The surface covered by this nanobody lay along a helix of a recombinase from Desulfosporosinus metallidurans, taking in the loop before it and a neighbouring strand. It mixed exposed hydrophobic side chains with charges of both signs. Every structure and outcome here was computed, with each effect judged by comparing predicted interfaces, and nothing was measured.

Target sequence: MINVVAYVRSNSDNQWDKSIDTQVRAIKEYAEKENLNIIEIYIDRAISAMDDNRTDFQRMIENSKLKTFEQVIVHKLDRFSRNRYDFDQYEQTLKKNGVDVRSVLESLDDSPESIIIT

Starting nanobody, numbered sequentially rather than by an antibody scheme: QVQLAESGGGLVQAGGSLRLSCAASGRNFSFLMMGWFRQAPGKERDFVAGIIVDLGNTYYADSVKGRFTITRDNYKNTLYLQMDSLKPEDTAVYYCKGNLDTPGGLSGEEVWGQGTLVTVSS

Predicted complex (target, then binder):
Amino acid sequence: MINVVAYVRSNSDNQWDKSIDTQVRAIKEYAEKENLNIIEIYIDRAISAMDDNRTDFQRMIENSKLKTFEQVIVHKLDRFSRNRYDFDQYEQTLKKNGVDVRSVLESLDDSPESIIIT
Amino acid sequence: QVQLAESGGGLVQAGGSLRLSCAASGRNFSFLMMGWFRQAPGKERDFVAGIIVDLGNTYYADSVKGRFTITRDNYKNTLYLQMDSLKPEDTAVYYCKGNLDTPGGLSGEEVWGQGTLVTVSS
């Protein structure tokens, strides 16, 4: 059983906790089907589109250096990154630490072209 | 079938502390997540703090981070909110919420308490 972590991020609104519930449920169901062990969940709250304070995201990136998990699971890739440059930067950092990014909703292909970030 | 009951609200001076409790009762239930929400007069209900029941991870609204602590007593099936360094802007009705861990559901059934009033005087 592979150790993984979940990363979830709410949109900024009055219903953000329902977004967290939806993401956590989907990620847990995915992990059960794939026989993955979720060891931690990292959670950020976005207040606005200009708020790039991803405290738990950065903590997750730093903790990947400990090599205690092999995958980051997100509900949808736009939870992980807002654009291709940002995605490539952190995906490369994670790969150096032996960590892959996986998404419940997107294709098996992790190419930057599979990410639709608007 | 599952019910939540909040207690511990009241009047407190700014800078003071208060501990809210939320007792869960019913048969054959479990929660995926639990949390505290608050609603000030004339405002929308806002998230305060939450906990992922299985893993114990906690998360907080920025306005309460470092002042409030969410905990859960698995034995008593009770959720707590320790509120320290209270401010007048913390005045609100506080609600406990539980998201049931239903098999195969994409959006779990939600259970809410009736609320408990917290008033922080300046």

At the start, the binder's CDR1 rested on the target helix between I20 and K28. CDR2 covered the target's strand residues I41 and I43, and its D54 paired with K28. CDR3 met the target's charged D17, D21 and R25, while framework residues F37 and F47 lay against the loop at D17 and W16. All swaps were in the binder, each made on the best design so far, the parent.

The variant carrying L32E and I52M was strongly disfavored by the calculation. In the parent, L32 of CDR1 lay across the target's V24, R25 and K28, and I52 of CDR2 touched I43. The variant could not be placed reliably. Glutamate might seem to suit the two basic residues, but it would also bring a charge against V24, a possible cost that could not be separated from that of methionine.

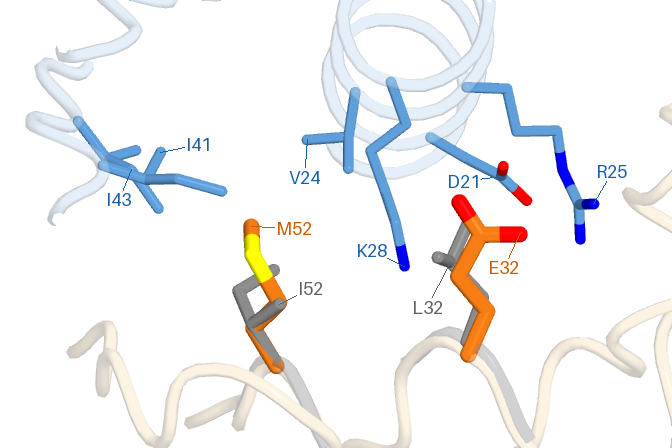
L32E and I52M laid onto the parent's pose near the target's V24, R25, K28 and I43, with old side chains gray, new ones orange and target residues blue. Throughout, dashed lines are the polar contacts of just the one model drawn; the description keeps to bonds found in a majority of the models.

K97L, G105V and S107G, all in CDR3, were heavily disfavored, and no dependable complex emerged. K97 had formed a salt bridge with the target's D17, which leucine cannot do. The other two positions only grazed R25, but moving a glycine may have changed the shapes open to the loop.

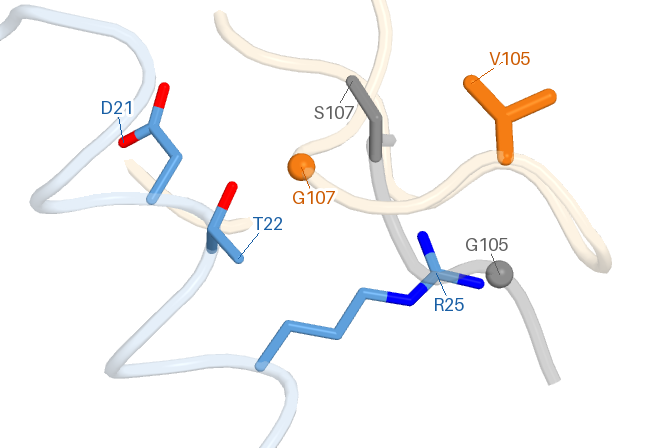
S107G and G105V beside the target's D21, T22 and R25.

The calculation strongly disfavored N57D with S107T. N57 in CDR2 had rested on the target's I41 and hydrogen bonded to its backbone, whereas S107 was peripheral. The new pose was uncertain. Aspartate keeps the shape of asparagine but loses its side-chain hydrogen bond donor, and its charge might sit poorly near the target's E40.

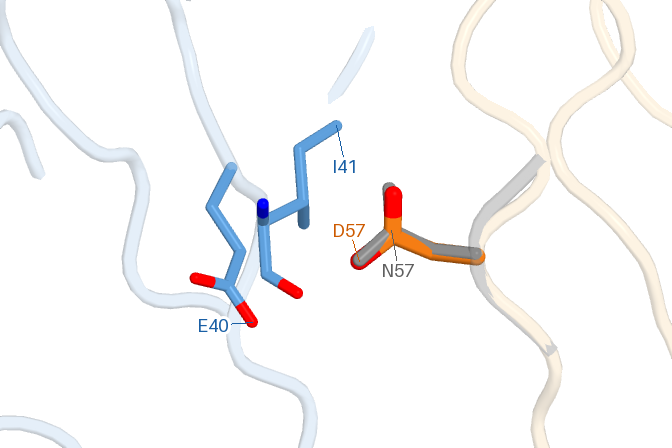
N57D laid onto the parent's pose beside the target's E40 and I41.

Pairing K97H with L100D in CDR3 was also disfavored by a wide margin, leaving no trustworthy model. Histidine is shorter than lysine and mostly neutral, so it would be a poor partner for the target's D17. L100 had bonded to R25 through its own main chain, which aspartate could in principle still have done.

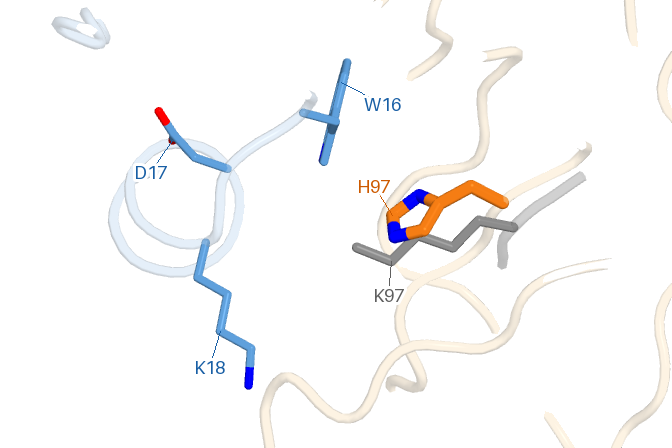
K97H next to the target's W16, D17 and K18.

L55S together with L100Y was sharply disfavored. L55 of CDR2 had leaned on the target's I41, and a small polar serine would cover less of that hydrophobic side chain. Tyrosine added bulk at the main-chain contact with R25. With the binder's position unresolved, either could have been responsible.

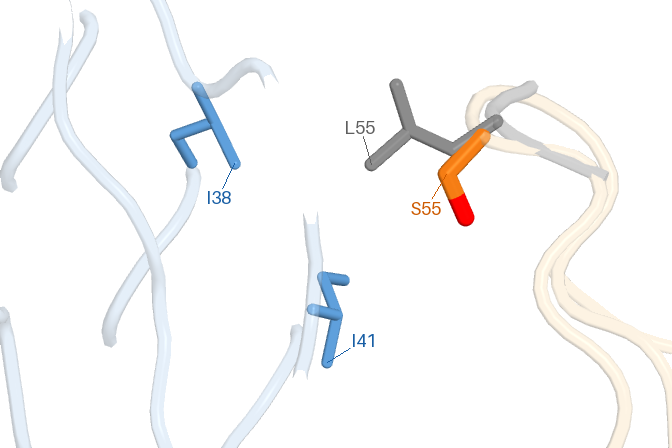
L55S laid onto the parent's pose near the target's I38 and I41.

A variant combining L32K, N57R and L106F was strongly disfavored and found no convincing placement. Lysine at 32 would face the target's R25 and K28, so repulsion was a plausible cause. Arginine put a long charged group where asparagine had met I41, and phenylalanine enlarged a CDR3 residue that had only brushed R25 and E29.

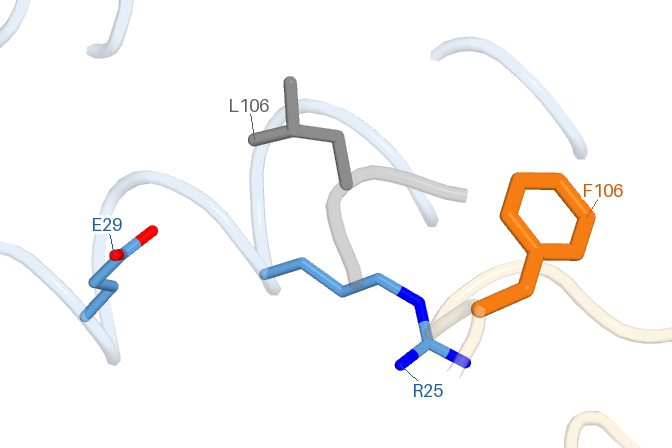
L106F laid onto the parent's pose by the target's R25 and E29.

L32I, T102V and G105A were disfavored, though by less than the preceding variants. These were modest chemical changes: isoleucine moved the branch point of the side chain lying on the target's V24, R25 and K28, and the two CDR3 positions had scarcely reached R25. Even so, the pose became unreliable, and the contacts offered no clear reason.

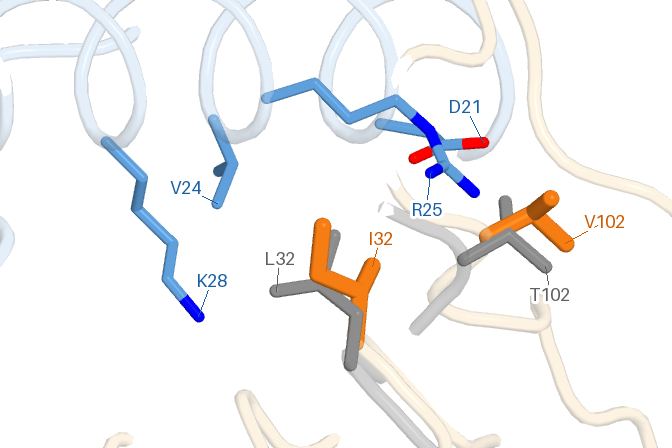
L32I and T102V against the target's D21, V24, R25 and K28.

With L32W and N57M, the design was heavily disfavored by the calculation. Tryptophan may have been too bulky for the leucine's place on the target helix, while methionine gave up the polar group that had bonded to the backbone of I41. No credible complex was available to tell these effects apart.

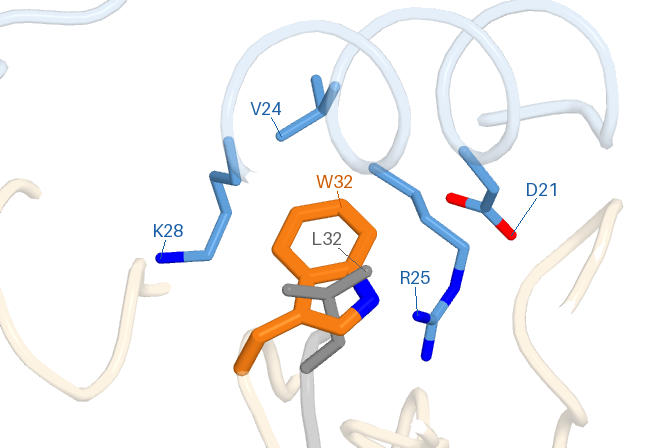
L32W over the target's D21, V24, R25 and K28.

The CDR2 swaps L55I and N57F were disfavored. Both original residues had touched the target's I41, and both replacements were hydrophobic, a reasonable match on paper. Yet the model did not settle on a pose. A β-branched side chain and a rigid ring may have fitted the strand poorly.

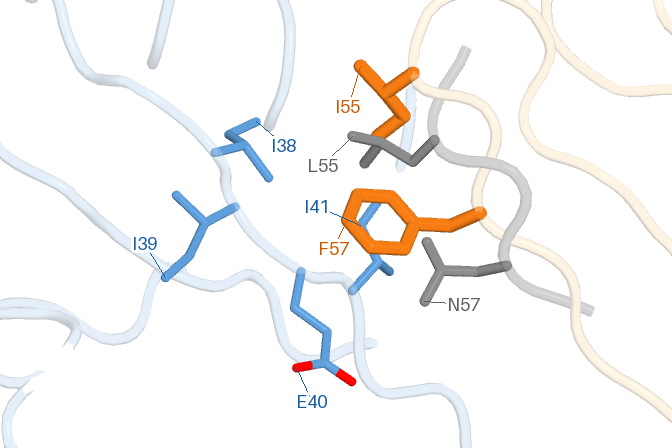
N57F and L55I alongside the target's I38, I39, E40 and I41.

The calculation strongly disfavored K97D combined with T102W, and could not position the binder with confidence. Reversing the charge at 97 would turn the pairing with the target's D17 into a likely repulsion. Tryptophan also placed a large ring where threonine had hardly met R25.

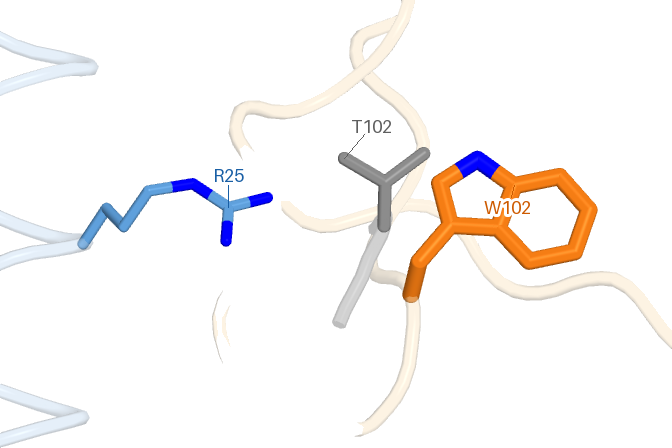
T102W near the target's R25.

L32D, S107T and E110D were disfavored by a large margin. The two CDR3 swaps were conservative, at positions just in reach of the target's R25 and K18. Aspartate at 32 was more drastic, replacing the hydrophobic cover on V24 with a short charged group. That made it the natural suspect, although the uncertain pose allowed no check.

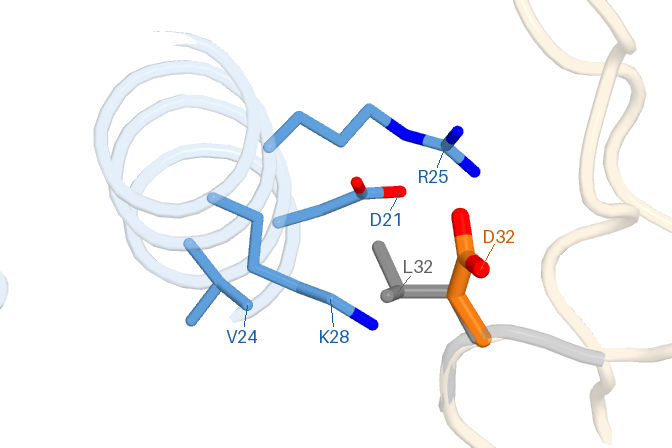
L32D laid onto the parent's pose at the target's D21, V24, R25 and K28.

Next came L32W, M33G and N57R, which the calculation disfavored. M33 in CDR1 had covered the target's I20 and D21, and glycine removed that side chain just as its neighbour grew. Arginine again replaced the asparagine at I41. There was no reliable placement, and nothing explained why the setback was smaller than in the earlier variants containing L32W or N57R.

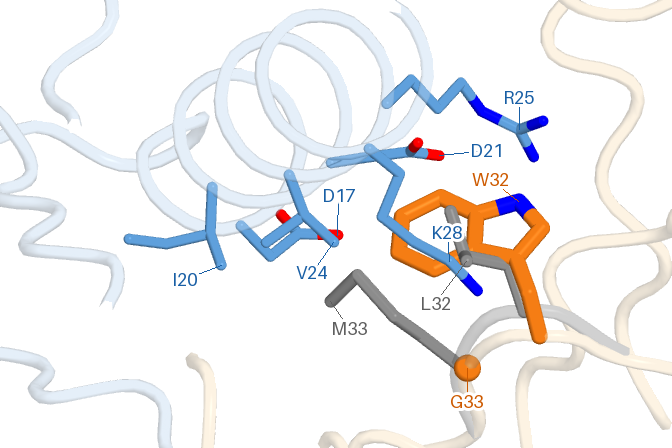
L32W and M33G laid onto the parent's pose near the target's I20, D21, V24, R25 and K28.

Changing CDR2 with I52V, L55R and N57I was strongly disfavored. All three positions had rested on the target's I41 or I43. Valine shortened one side chain, arginine brought a charge to the hydrophobic patch, and isoleucine could not make the side-chain hydrogen bond. Together they left the binding mode undefined.

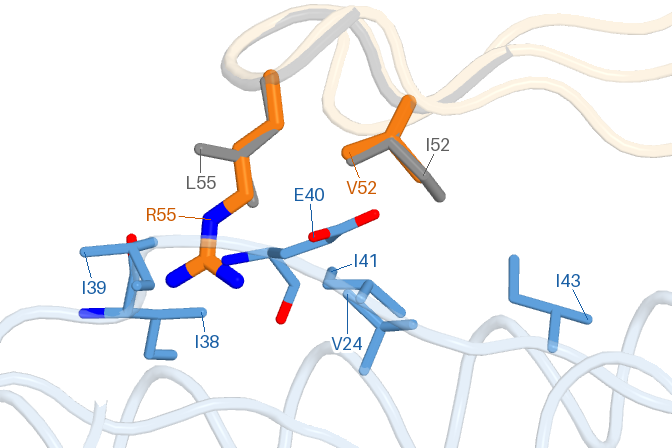
I52V and L55R laid onto the parent's pose near the target's V24, I38, I41 and I43.

N57M with T102M was strongly favored by the calculation, and this variant became the parent. Where asparagine had reached only I41, M57 stretched along the target's I38, I39, E40 and I41, probably helped by its flexible, unbranched chain. Its hydrogen bond to the I41 backbone was gone, but the binder's Y59 now made one. M102 bonded to R25 through its main chain. Elsewhere, M33 gained the target's W16 and F47 gained Q15, while both F37 and K97 lost their hold on D17. Neither swap could take sole credit, and N57M had been disfavored in company with L32W, so its partners evidently mattered.

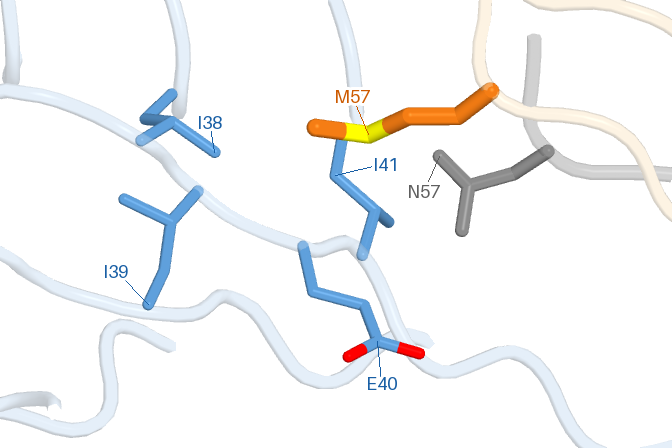
N57M along the target's I38, I39, E40 and I41.

On this new parent, Y59I, D101E and M102Q were heavily disfavored and gave no dependable pose. Y59 in CDR2 had spanned the target's W16, I41 and I43, and isoleucine offered neither its ring nor its hydroxyl. In CDR3, glutamate lengthened the side chain that formed a salt bridge with R25, and glutamine made position 102 more polar.

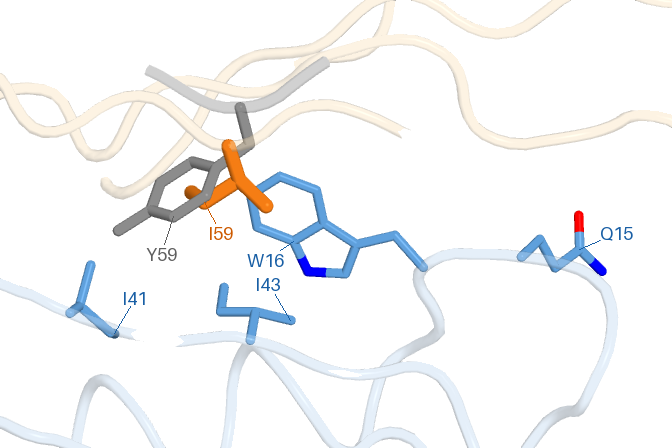
Y59I among the target's Q15, W16, I41 and I43.

The calculation also came out strongly against G50T, I52M and N99G, disfavoring a variant that it could not place securely. G50 in CDR2 sat just within reach of the target's W16, where threonine may have crowded it. Methionine reshaped the residue now touching V24 and I41, and glycine removed the CDR3 side chain that lay against D21.

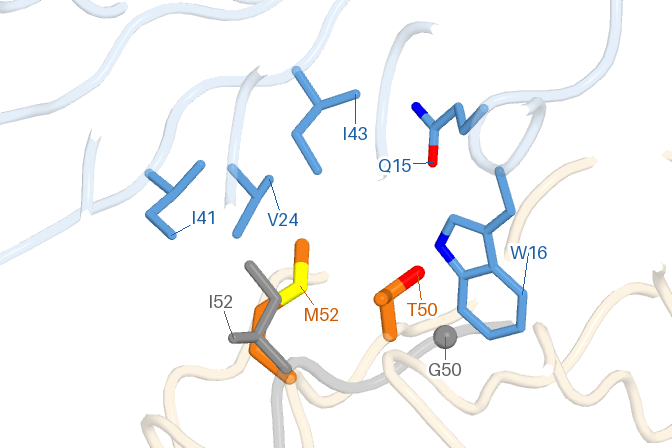
I52M and G50T near the target's W16, V24, I41 and I43.

I52L plus Y59L was disfavored by a wide margin. The first swap merely rearranged the carbons facing the target's V24 and I41, while the second removed the ring and hydroxyl serving W16 and the strand. The pose was again doubtful. Both variants lacking Y59 had fared badly, which suggested a role for tyrosine without isolating it.

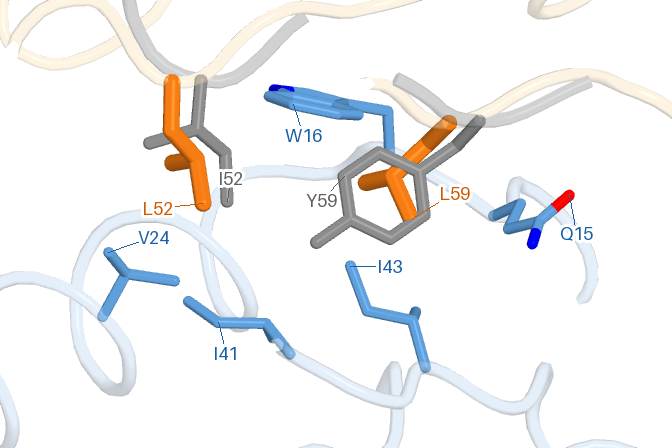
Y59L and I52L beside the target's W16, V24, I41 and I43.

L32F, L100I and L106Y were favored, and all were carried forward into a new parent. F32 covered the same V24, R25 and K28 on the target as leucine had. Its flat ring may have suited the valine and the aliphatic stems of the basic residues, without the bulk of tryptophan. I100 and Y106 kept their predecessors' main-chain bonds to R25. The binder's L55 gained K28, and I52 lost I41. These small shifts did not reveal which swap was responsible.

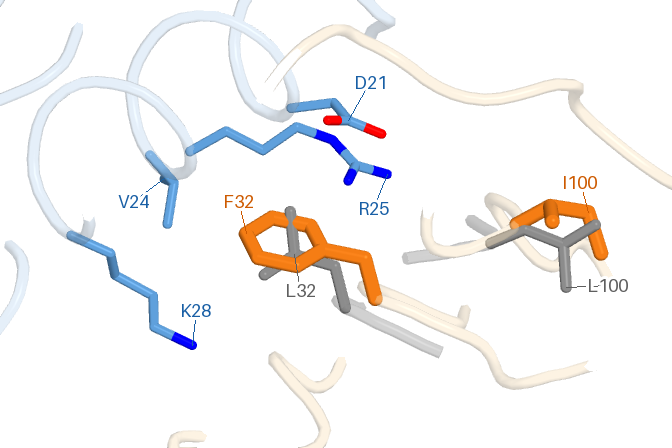
L32F and L100I at the target's D21, V24, R25 and K28.

F32L, M33L and M57S were strongly disfavored by the calculation. L32 kept the same helix contacts, but L33 held only the target's D21 and lost W16. S57 hydrogen bonded to the I41 backbone and gave up methionine's reach along the strand. Much of the starting arrangement returned: the binder's I52 and L55 touched I41, and K97 paired with D17. Meanwhile F47 left Q15, L55 left K28, and Y59 lost its hydrogen bond. The recovered polar contacts apparently did not make up for the lost coverage.

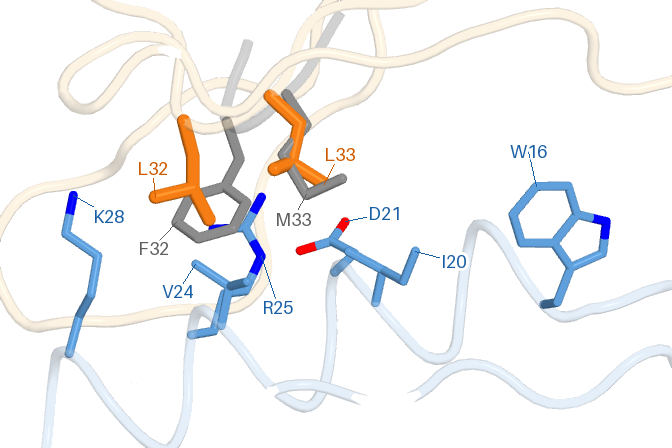
F32L and M33L near the target's W16, D21, V24, R25 and K28.

The best design overall therefore carried L32F, N57M, L100I, T102M and L106Y. It was strongly favored over the start, although its predicted interface was only moderately confident.

Final sequence: QVQLAESGGGLVQAGGSLRLSCAASGRNFSFFMMGWFRQAPGKERDFVAGIIVDLGMTYYADSVKGRFTITRDNYKNTLYLQMDSLKPEDTAVYYCKGNIDMPGGYSGEEVWGQGTLVTVSS

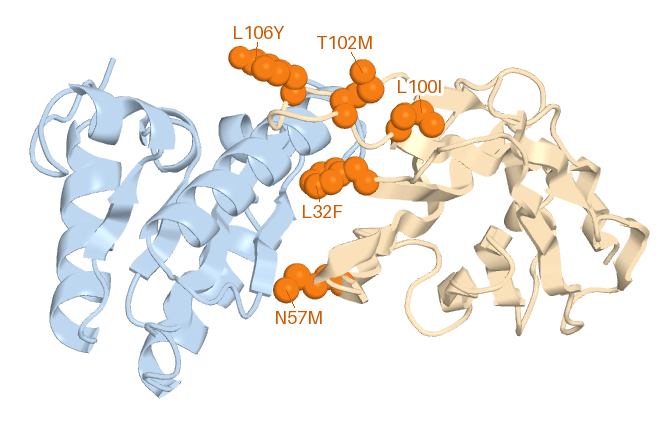
The whole final complex, with the target pale blue, the binder pale orange and side chains that differ from the start as orange spheres.

Taken together, the predictions favored broad hydrophobic coverage of this target, edged with polar contacts. On the strand, that meant a flexible methionine at binder position 57 along I38 to I41, and a tyrosine at 59 bridging W16, I41 and I43 while bonding to the strand backbone. The target's W16 was further enclosed by the binder's M33, F37, F47 and I52. On the helix, the favored design set a phenylalanine at 32 over V24, R25 and K28, with acidic D54 and D101 pairing with K28 and R25, and N99 bonding to D21. CDR3 also held R25 through its main chain at 100 and 106, and the binder's K97 bonded to the W16 backbone, so the D17 salt bridge appeared dispensable.

The calculations disfavored variants with a charge or tryptophan at 32, a charged, β-branched, aromatic or small side chain at 57, an aliphatic residue at 59, or any replacement tried at 33, 52, 55 or 97. Because every variant combined several swaps, these were predicted preferences of combinations, and no single position was tested alone.